Designing a minibinder for an ArsR family regulator

The target, a DNA-binding transcriptional regulator of the ArsR family from Burkholderiales: MQTDEDAKMLALSVIAHRSRLAIFRMLVAVGSRGMPAGEISARLGMVRSSLSFHLKDMLQANLVSARREGTFIFYSAVLDTVHGVIDFLTEHCLACPTGVFPPGEKAAISRVRMSGSAEGAVTNEVSR

The starting design, a minibinder of 90 residues: SRRRRELQIAKAAALLADIVAQVASMHGVDLSGLLDDVLRAFERFERFVNETGEDPEGDEESRRLFRAFQRAFFRFGRADKAFRERLAAQ

Here is the predicted structure of the unmutated complex.
């Protein structure tokens, strides 16, 4: 649970960056074929060294994958990571409070990070 | 602060919702209405927090606006999950 939370938070922090978001959106649009770094650099007008650092961070967060074909490396978006972060946010960080909105159990509210106990601490009774 | 943390989370969530709507569109699934609800709720919350800062007089309205964002995002997330389940069943 906490190790998985750390992975989700890493992906979230990495994607929430203007340049990396632009890279990611473009890779989503081209689909599984992907795009080599030179083309990404040219289309975004991004210096190759900056792109390399961004791609490294995105690889480490599992937001992109790399595939070698000959002398080129093709980068593709990893959509499962994004869906996993959405699911995580729905269950842990943005869970609705108890009330008029989908009946949020008190446990769902206690799992929201904004509540101070949302890290899944024992006191929040994140039972399974 | 709580409001700033909530704003950071909401901003990131809205950005992810936008990406997911792009993916759904590529598969012929239109989430744009639900996305618009998320983006409007985020913009209202962001504007209020930016205008009031940490003023305690704004705490109740800040929580109300964040809950409205949570509701919009939850509806979006449910629709996204339904789309993904359909796709996996193919």
């Amino acid at each position: 649970m906490q190790t998985d939370e750390d992975a989700k938070m890493l992906a979230l922090s990495v994607i929430a960056h203007r340049s990396r978001l632009a890279i990611f959106r473009m890779l989503v649009a081209v689909g599984s074929r992907g795009m080599p770094a030179g083309e990404i650099s040219a289309r975004l007008g991004m210096v190759r060294s900056s792109l390399s650092f961004h791609l490294k961070d995105m690889l480490q967060a599992n937001l992109v994958s790399a595939r070698r074909e000959g002398t080129f490396i093709f980068y593709s978006a990893v959509l499962d990571t994004v869906h996993g972060v959405i699911d995580f946010l729905t269950e842990h960080c943005l869970a609705c409070p108890t009330g008029v909105f989908p009946p949020g159990e008190k446990a769902a509210i206690s799992r929201v990070r904004m509540s101070g106990s949302a890290e899944g601490a024992v006191t929040n009774e994140v039972s399974r | 602060s709580r409001r700033r943390r909530e704003l950071q989370i909401a901003k990131a969530a809205a950005l992810l919702a936008d990406i997911v709507a792009q993916v759904a569109s590529m598969h012929g699934v239109d989430l744009s209405g639900l996305l618009d609800d998320v983006l409007r709720a985020f913009e209202r919350f962001e504007r209020f927090v930016n205008e009031t800062g940490e003023d305690p007089e704004g705490d109740e309205e800040s929580r109300r606006l964040f809950r409205a964002f949570q509701r919009a995002f939850f509806r979006f997330g449910r629709a996204d999950k339904a789309f993904r389940e359909r796709l996996a069943a193919q």

The site on the target was largely helical and hydrophobic. One side included Leu12, Ile15, Leu21, Phe24 and Val28, with the charged Arg25 among them. The other ran from Leu79 through His83, Ile86, Asp87 and Thr90 into a loop beginning at Leu94. The binder met this surface with its first and third helices.

All structures and outcomes described here were computed, and none was measured in an experiment. Each mutant was made from the best design so far, called the baseline, and compared with it.

The first mutant, R5L, was predicted to bind about as well as the starting design. Arg5, near the beginning of the binder's first helix, had rested against the target's Met114, whereas the leucine found no steady partner. Giving up both the contact and the positive charge made little difference, which suggests that neither contributed much. The mutation was not kept.

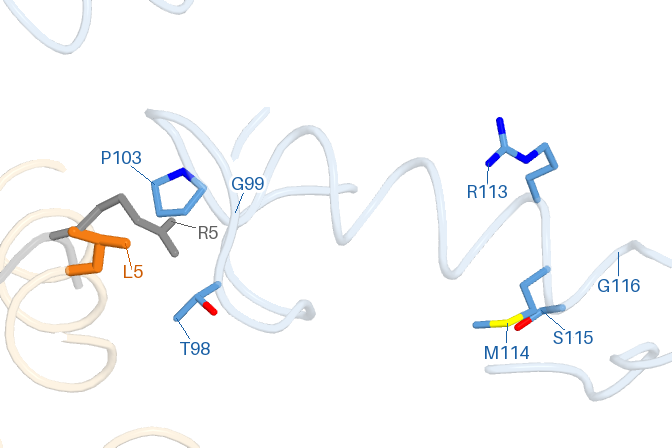
R5L near the target's Arg113, Met114 and Ser115, with the old side chain in gray, the new one in orange and target residues in blue. Only one of the repeated predictions is pictured each time, with dashes for its possible hydrogen bonds; the text follows the consensus of the predictions, so the two can differ.

M26Q, toward the other end of the first helix, also left predicted binding about where it was. The methionine had only grazed the target's Val28 and Ala29, and the glutamine did the same, although the binder shifted on the target. With so light a contact, a polar side chain of similar length apparently served as well as a greasy one. The baseline stayed as it was.

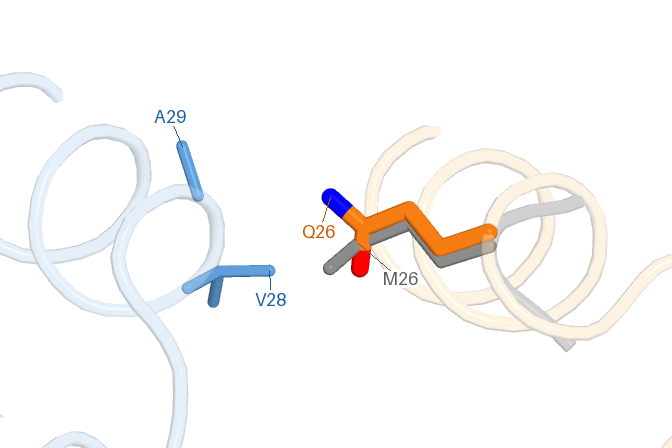
M26Q beside the target's Val28 and Ala29, with the old binder laid onto the new pose.

In the binder's third helix, S62A made no appreciable difference to predicted binding. Neither serine nor alanine held a steady contact with the target. Alanine generally favors a helix more than serine does, but no benefit showed here, and the serine stayed.

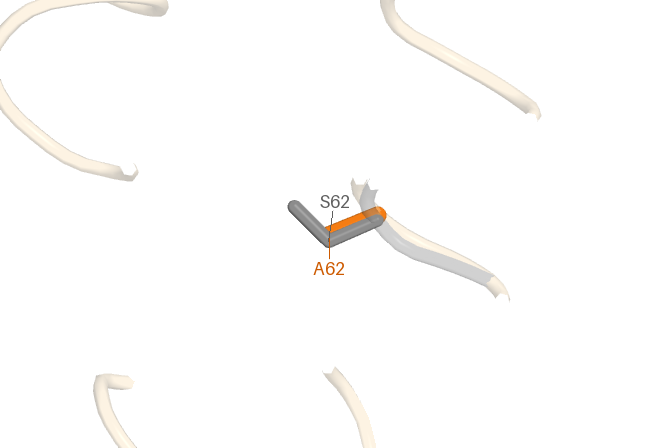
S62A, with the old binder laid onto the new pose and no target residue close enough to draw.

The L15N mutant was predicted to bind better and became the new baseline. Leu15, in the middle of the binder's first helix, had packed against the target's Leu21, and the asparagine kept that partner as the pose shifted. Replacing a hydrophobic side chain with a polar amide next to a leucine is not an obvious gain, and the contacts at this stage did not explain it.

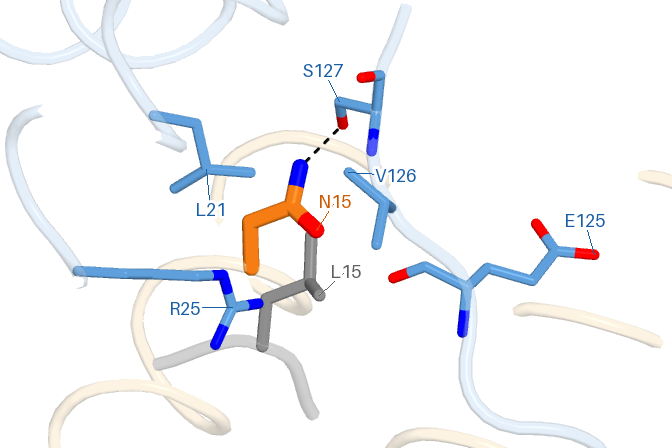
L15N with nearby target residues, including Leu21 and Arg25.

With Asn15 in place, K11T was predicted to bind no better or worse than the baseline. Lys11 in the binder's first helix had lacked a steady partner, while the shorter, branched threonine lay against the target's Ile109. The pose moved, and the binder's Phe69 came into contact with the target's Leu94. These extra contacts did not add up to an advantage, so the lysine was retained.

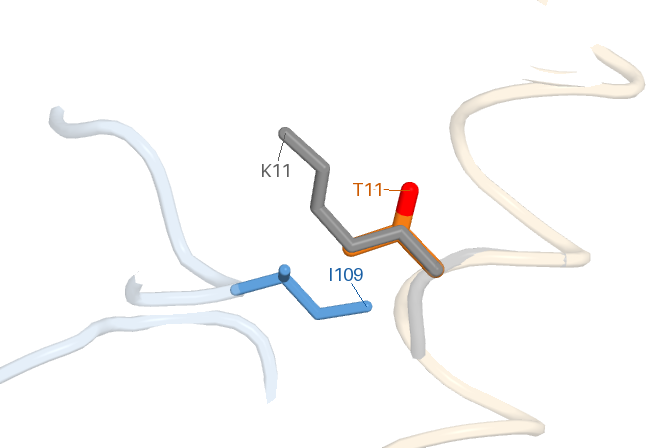
K11T beside the target's Ile109, with the old binder laid onto the new pose.

E46K reversed a charge on the binder's second helix, and predicted binding was essentially unchanged. Neither the glutamate nor the lysine engaged the target steadily. That probably explains why such a large chemical change mattered so little, and it was not carried forward.

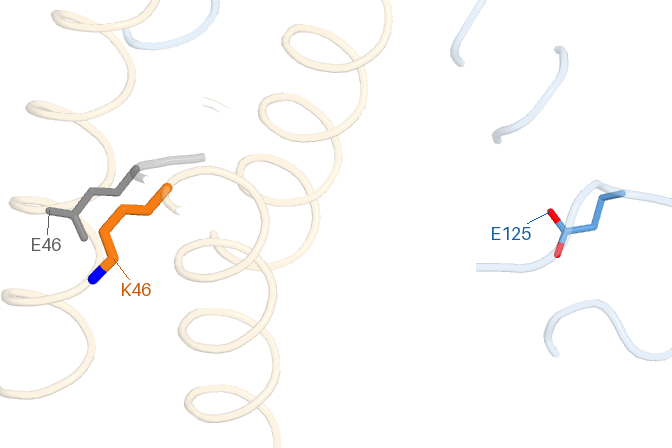
E46K shown with the target's Glu125.

Back in the first helix, A12G was predicted to bind far more tightly. The binder's Ala12 had sat against the target's Leu12, whereas the glycine only brushed Leu12, Ile15 and Ala16. The larger changes came around it as the binder resettled. The binder's Asn15 formed a hydrogen bond to the backbone of the target's Ile15, its Lys11 met the target's Ala16, and its Ile19 traded a contact with the target's Arg25 for one with Ile15.

Glycine usually costs a helix some stability, but having no side chain lets it approach another surface very closely. A reasonable inference is that the alanine's methyl group had acted as a spacer, and that removing it let neighboring residues reach the target. A12G joined L15N in the baseline.

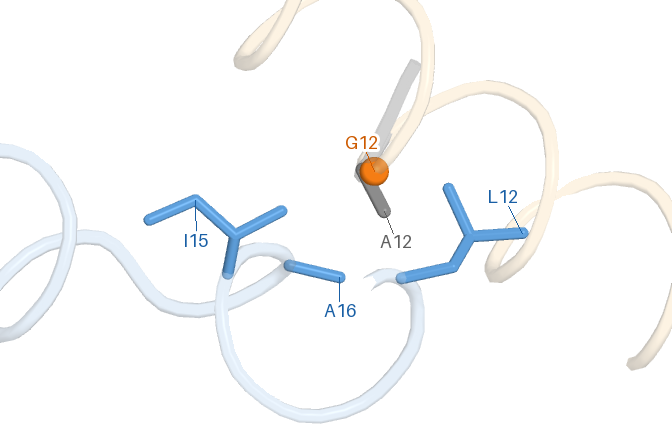
A12G facing the target's Leu12, Ile15 and Ala16, with the old binder laid onto the new pose.

F74A removed an aromatic ring from the third helix, and the mutant was predicted to bind about as well as the baseline. The binder's Phe74 had been touching the target's Thr90, Ile109 and Met114, and the alanine held on to none of them. A large side chain can look important in a model yet contribute little overall, as this one seemed to. With nothing gained, the phenylalanine stayed.

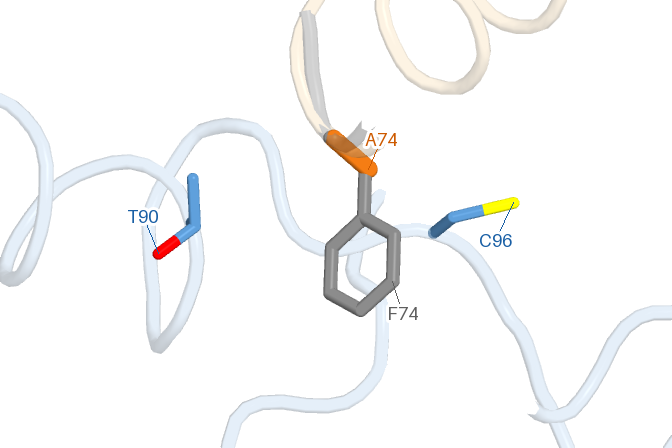
F74A near the target's Thr90 and Cys96, with the old binder laid onto the new pose.

The N15S mutant was predicted to bind more weakly and was set aside. Serine still touched the target's Leu21, but the hydrogen bond to the backbone of Ile15 was gone. As the pose shifted, the binder's Ile19 left the target's Ile15 and returned to Arg25, while the binder's Gln22 stopped packing against that arginine. Serine can form hydrogen bonds, but it is shorter than asparagine and may simply have been unable to reach.

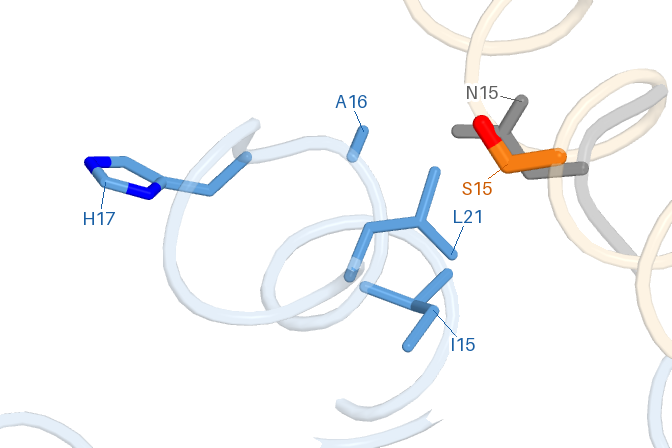
N15S among the target's Ile15, Ala16, His17 and Leu21.

Predicted binding held steady with R5Y. In this baseline the binder's Arg5 had no lasting contact with the target, and the tyrosine only skimmed the target's Met9 and Phe101. Together with the leucine tried earlier, this suggested a peripheral position that accepts quite different side chains. The arginine remained.

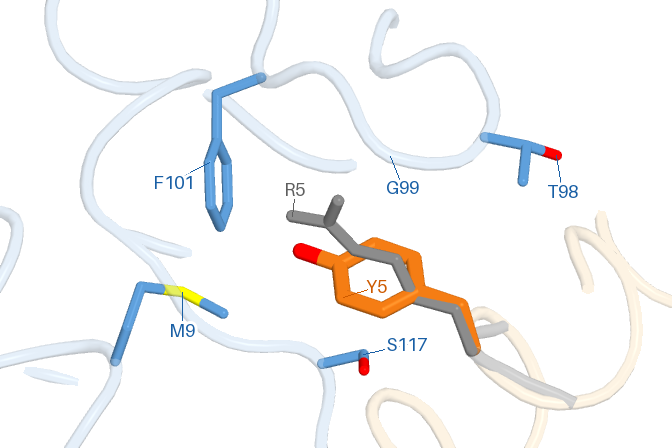
R5Y near target residues including Met9 and Phe101, with the old binder laid onto the new pose.

With N15A, the binder was predicted to bind worse. Like serine, alanine kept the contact with the target's Leu21 but made no hydrogen bond to the backbone of Ile15, and the binder's Gln22 again lost its packing against the target's Arg25. Every residue tried at position 15 touched Leu21, so that contact alone could not tell them apart. In the Gly12 background, the length and hydrogen bonding of the amide were the likely difference, and Asn15 was retained.

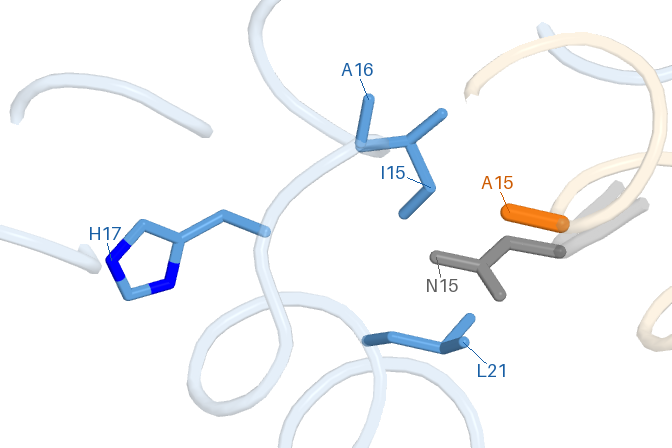
N15A with the target's Ile15, Ala16, His17 and Leu21.

F74I came out level with the baseline in predicted binding. Where the binder's phenylalanine had lain against the target's Thr90, Ile109 and Met114, isoleucine made only a glancing contact with Thr90. An aromatic ring, a branched chain and a methyl group had now all performed similarly here, so hydrophobic bulk did not appear to be needed. The baseline was unchanged.

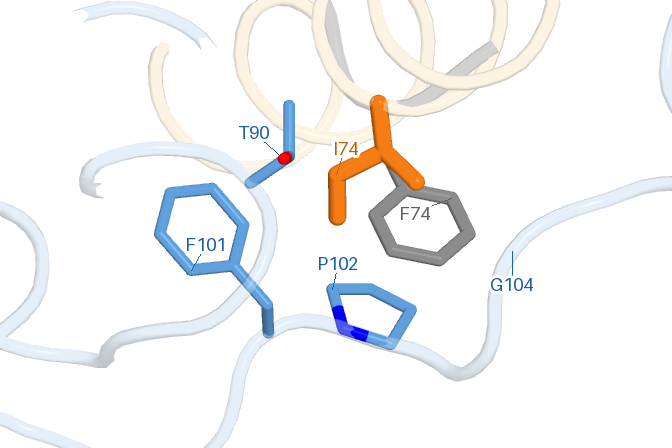
F74I near target residues including Thr90 and Phe101, with the old binder laid onto the new pose.

The G12Y mutant was predicted to bind far more weakly. The tyrosine packed against the target's Leu12 and Ala16, but all three contacts that had arrived with glycine disappeared: binder Lys11 with target Ala16, binder Ile19 with target Ile15, and the hydrogen bond from binder Asn15. The shifted pose did bring the binder's Ile9 and Phe69 onto the target's Leu94, and let its Gln70 bond to the backbone of the target's Ala95, but these gains did not compensate.

Glycine had now outperformed both a small and a large side chain, supporting the idea that the first helix needs to lie close to the target at this point. The binder kept Gly12.

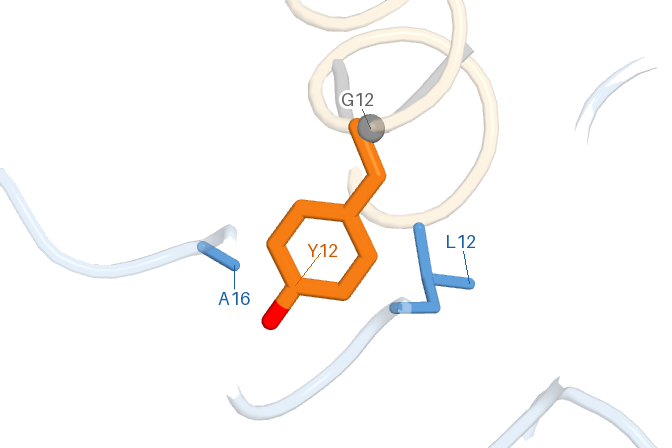
G12Y beside the target's Leu12 and Ala16, with the old binder laid onto the new pose.

D30N, in a loop of the binder, had little effect on predicted binding. Neither residue made a steady contact with the target, so removing the negative charge while keeping the shape presumably gave the interface little to respond to. The mutation was dropped.

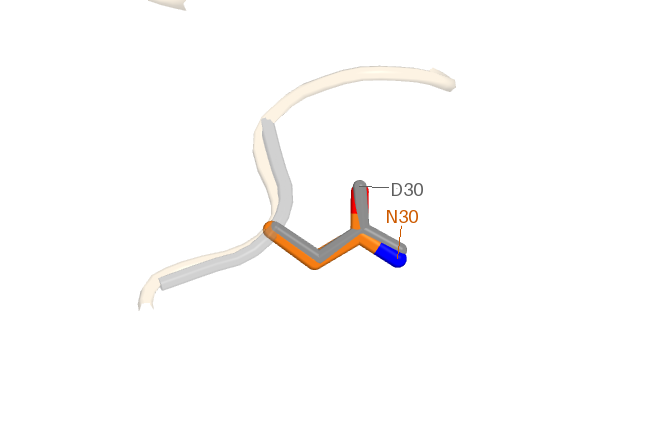
D30N, with the old binder laid onto the new pose and no target residue near enough to be shown.

D18I, in the first helix, was predicted to bind more tightly. The binder's Asp18 had formed a salt bridge with the target's Arg25, and the isoleucine packed against the same arginine instead. The pose also adjusted, bringing the binder's Ile9 onto the target's Phe101 and its Phe74 onto the target's Ala95, while its Gln70 gained a hydrogen bond to the backbone of the target's Cys96.

Arginine has a hydrocarbon stem beneath its charged tip, and a salt bridge open to water is often worth less than it looks. Isoleucine may have profited from covering that stem, though the benefit could also have come from the new contacts elsewhere. D18I was added to the baseline.

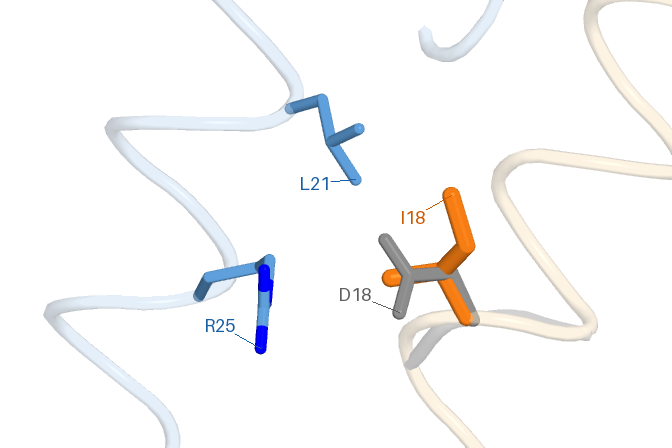
D18I beside the target's Leu21 and Arg25, with the old binder laid onto the new pose.

On the third helix, G77E was predicted to bind much like this new baseline. The glycine had been in faint contact with the target's Ile86 and Thr90. Glutamate packed against both, but also put a negative charge close to the target's Asp87. Elsewhere, the binder's Ile9 moved from the target's Phe101 to Leu94, its Gln70 lost the bond to Cys96, and its Phe73 came away from the target's Leu89. The gains and losses may have cancelled, and the mutation was not kept.

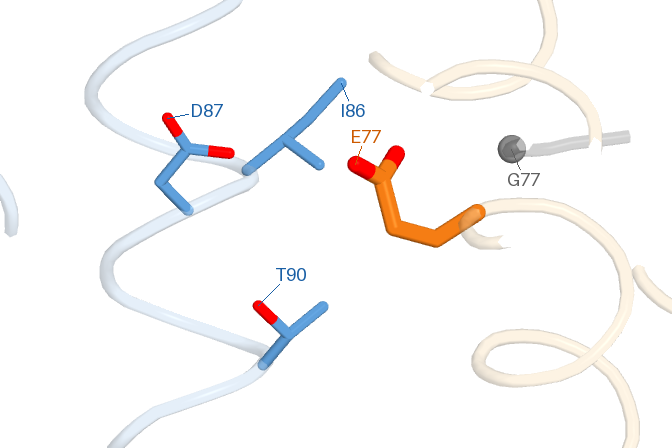
G77E facing the target's Ile86, Asp87 and Thr90.

R4K exchanged one positive residue for another early in the first helix, with no real change in predicted binding. Neither had a steady partner on the target. The binder's Gln70 and Phe74 lost their respective contacts with the target's Cys96 and Ala95, which hinted that these loop contacts were dispensable. The binder kept Arg4.

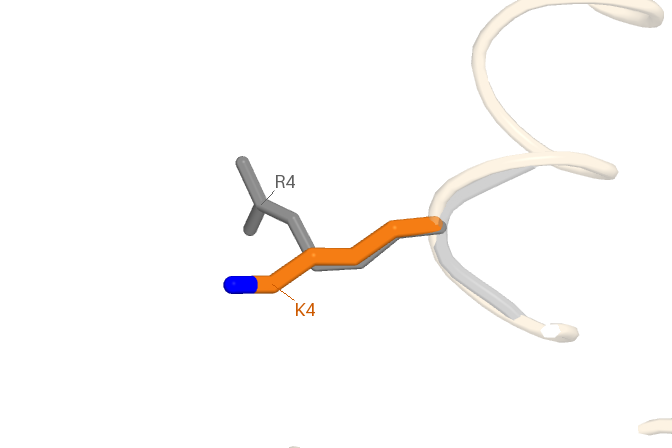
R4K, with the old binder laid onto the new pose and no target residue within drawing range.

The G77A mutant was predicted to bind about as tightly as the baseline. Like glycine, alanine only just reached the target's Ile86 and Thr90. In the shifted pose, the binder's Phe66 and Gln70 left the target's Leu94, and Gln70 exchanged its bond to Cys96 for packing against the target's Phe101. Unlike the binder's Gly12, this glycine could be replaced without evident cost, but also without gain, so it stayed.

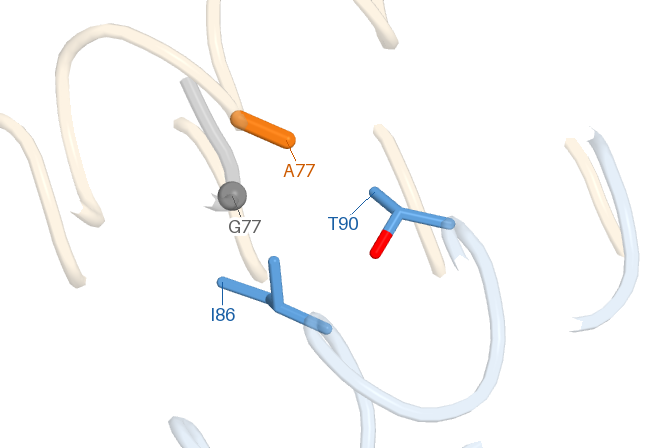
G77A beside the target's Ile86 and Thr90.

The best design overall was A12G/L15N/D18I, which was predicted to bind far better than the starting design and had a confidently modelled interface.

Its sequence: SRRRRELQIAKGAANLAIIVAQVASMHGVDLSGLLDDVLRAFERFERFVNETGEDPEGDEESRRLFRAFQRAFFRFGRADKAFRERLAAQ

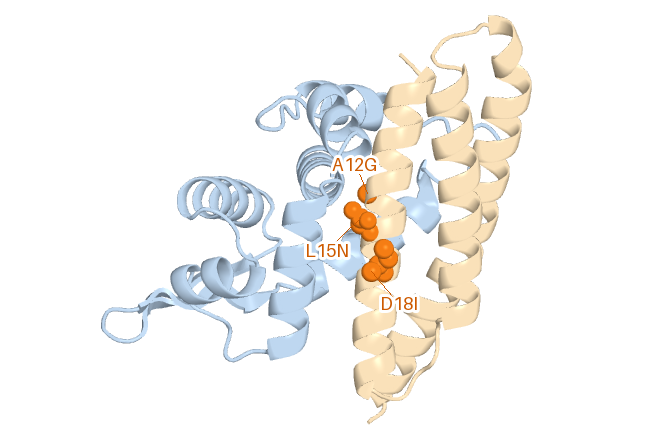
The whole final complex, with the target in pale blue, the binder in pale orange and the A12G/L15N/D18I positions as orange spheres.

For this target, the predictions favored a first helix that fits closely against the target's Leu12, Ile15 and Ala16. That meant glycine at binder position 12, apparently to leave room, and asparagine at position 15, where the amide could bond to the target's backbone. At position 18, isoleucine lying against the target's Arg25 was preferred to aspartate pairing with its charge.

The rest of the modelled interface rested on hydrophobic side chains. The binder's Leu16, Ile19, Val20 and Val23 covered a surface that included the target's Ile15, Leu21, Phe24, Leu79, Val82 and Ile86, and its Phe73 lay across the target's Ile86, Leu89, Thr90 and Leu94. Among the polar residues, the binder's Gln22 hydrogen bonded to the target's Arg25, its Asp80 and Arg84 bonded to the target's His83, and Arg84 formed a salt bridge with the target's Asp87. These binder positions were never mutated, so their importance is inferred from the structure alone.

The predictions gave little reason to keep tuning binder positions away from the interface, or to add bulk at 74 or 77. They argued against putting a side chain at position 12, whether alanine or tyrosine, and against shortening Asn15 so that it no longer reaches the target's backbone.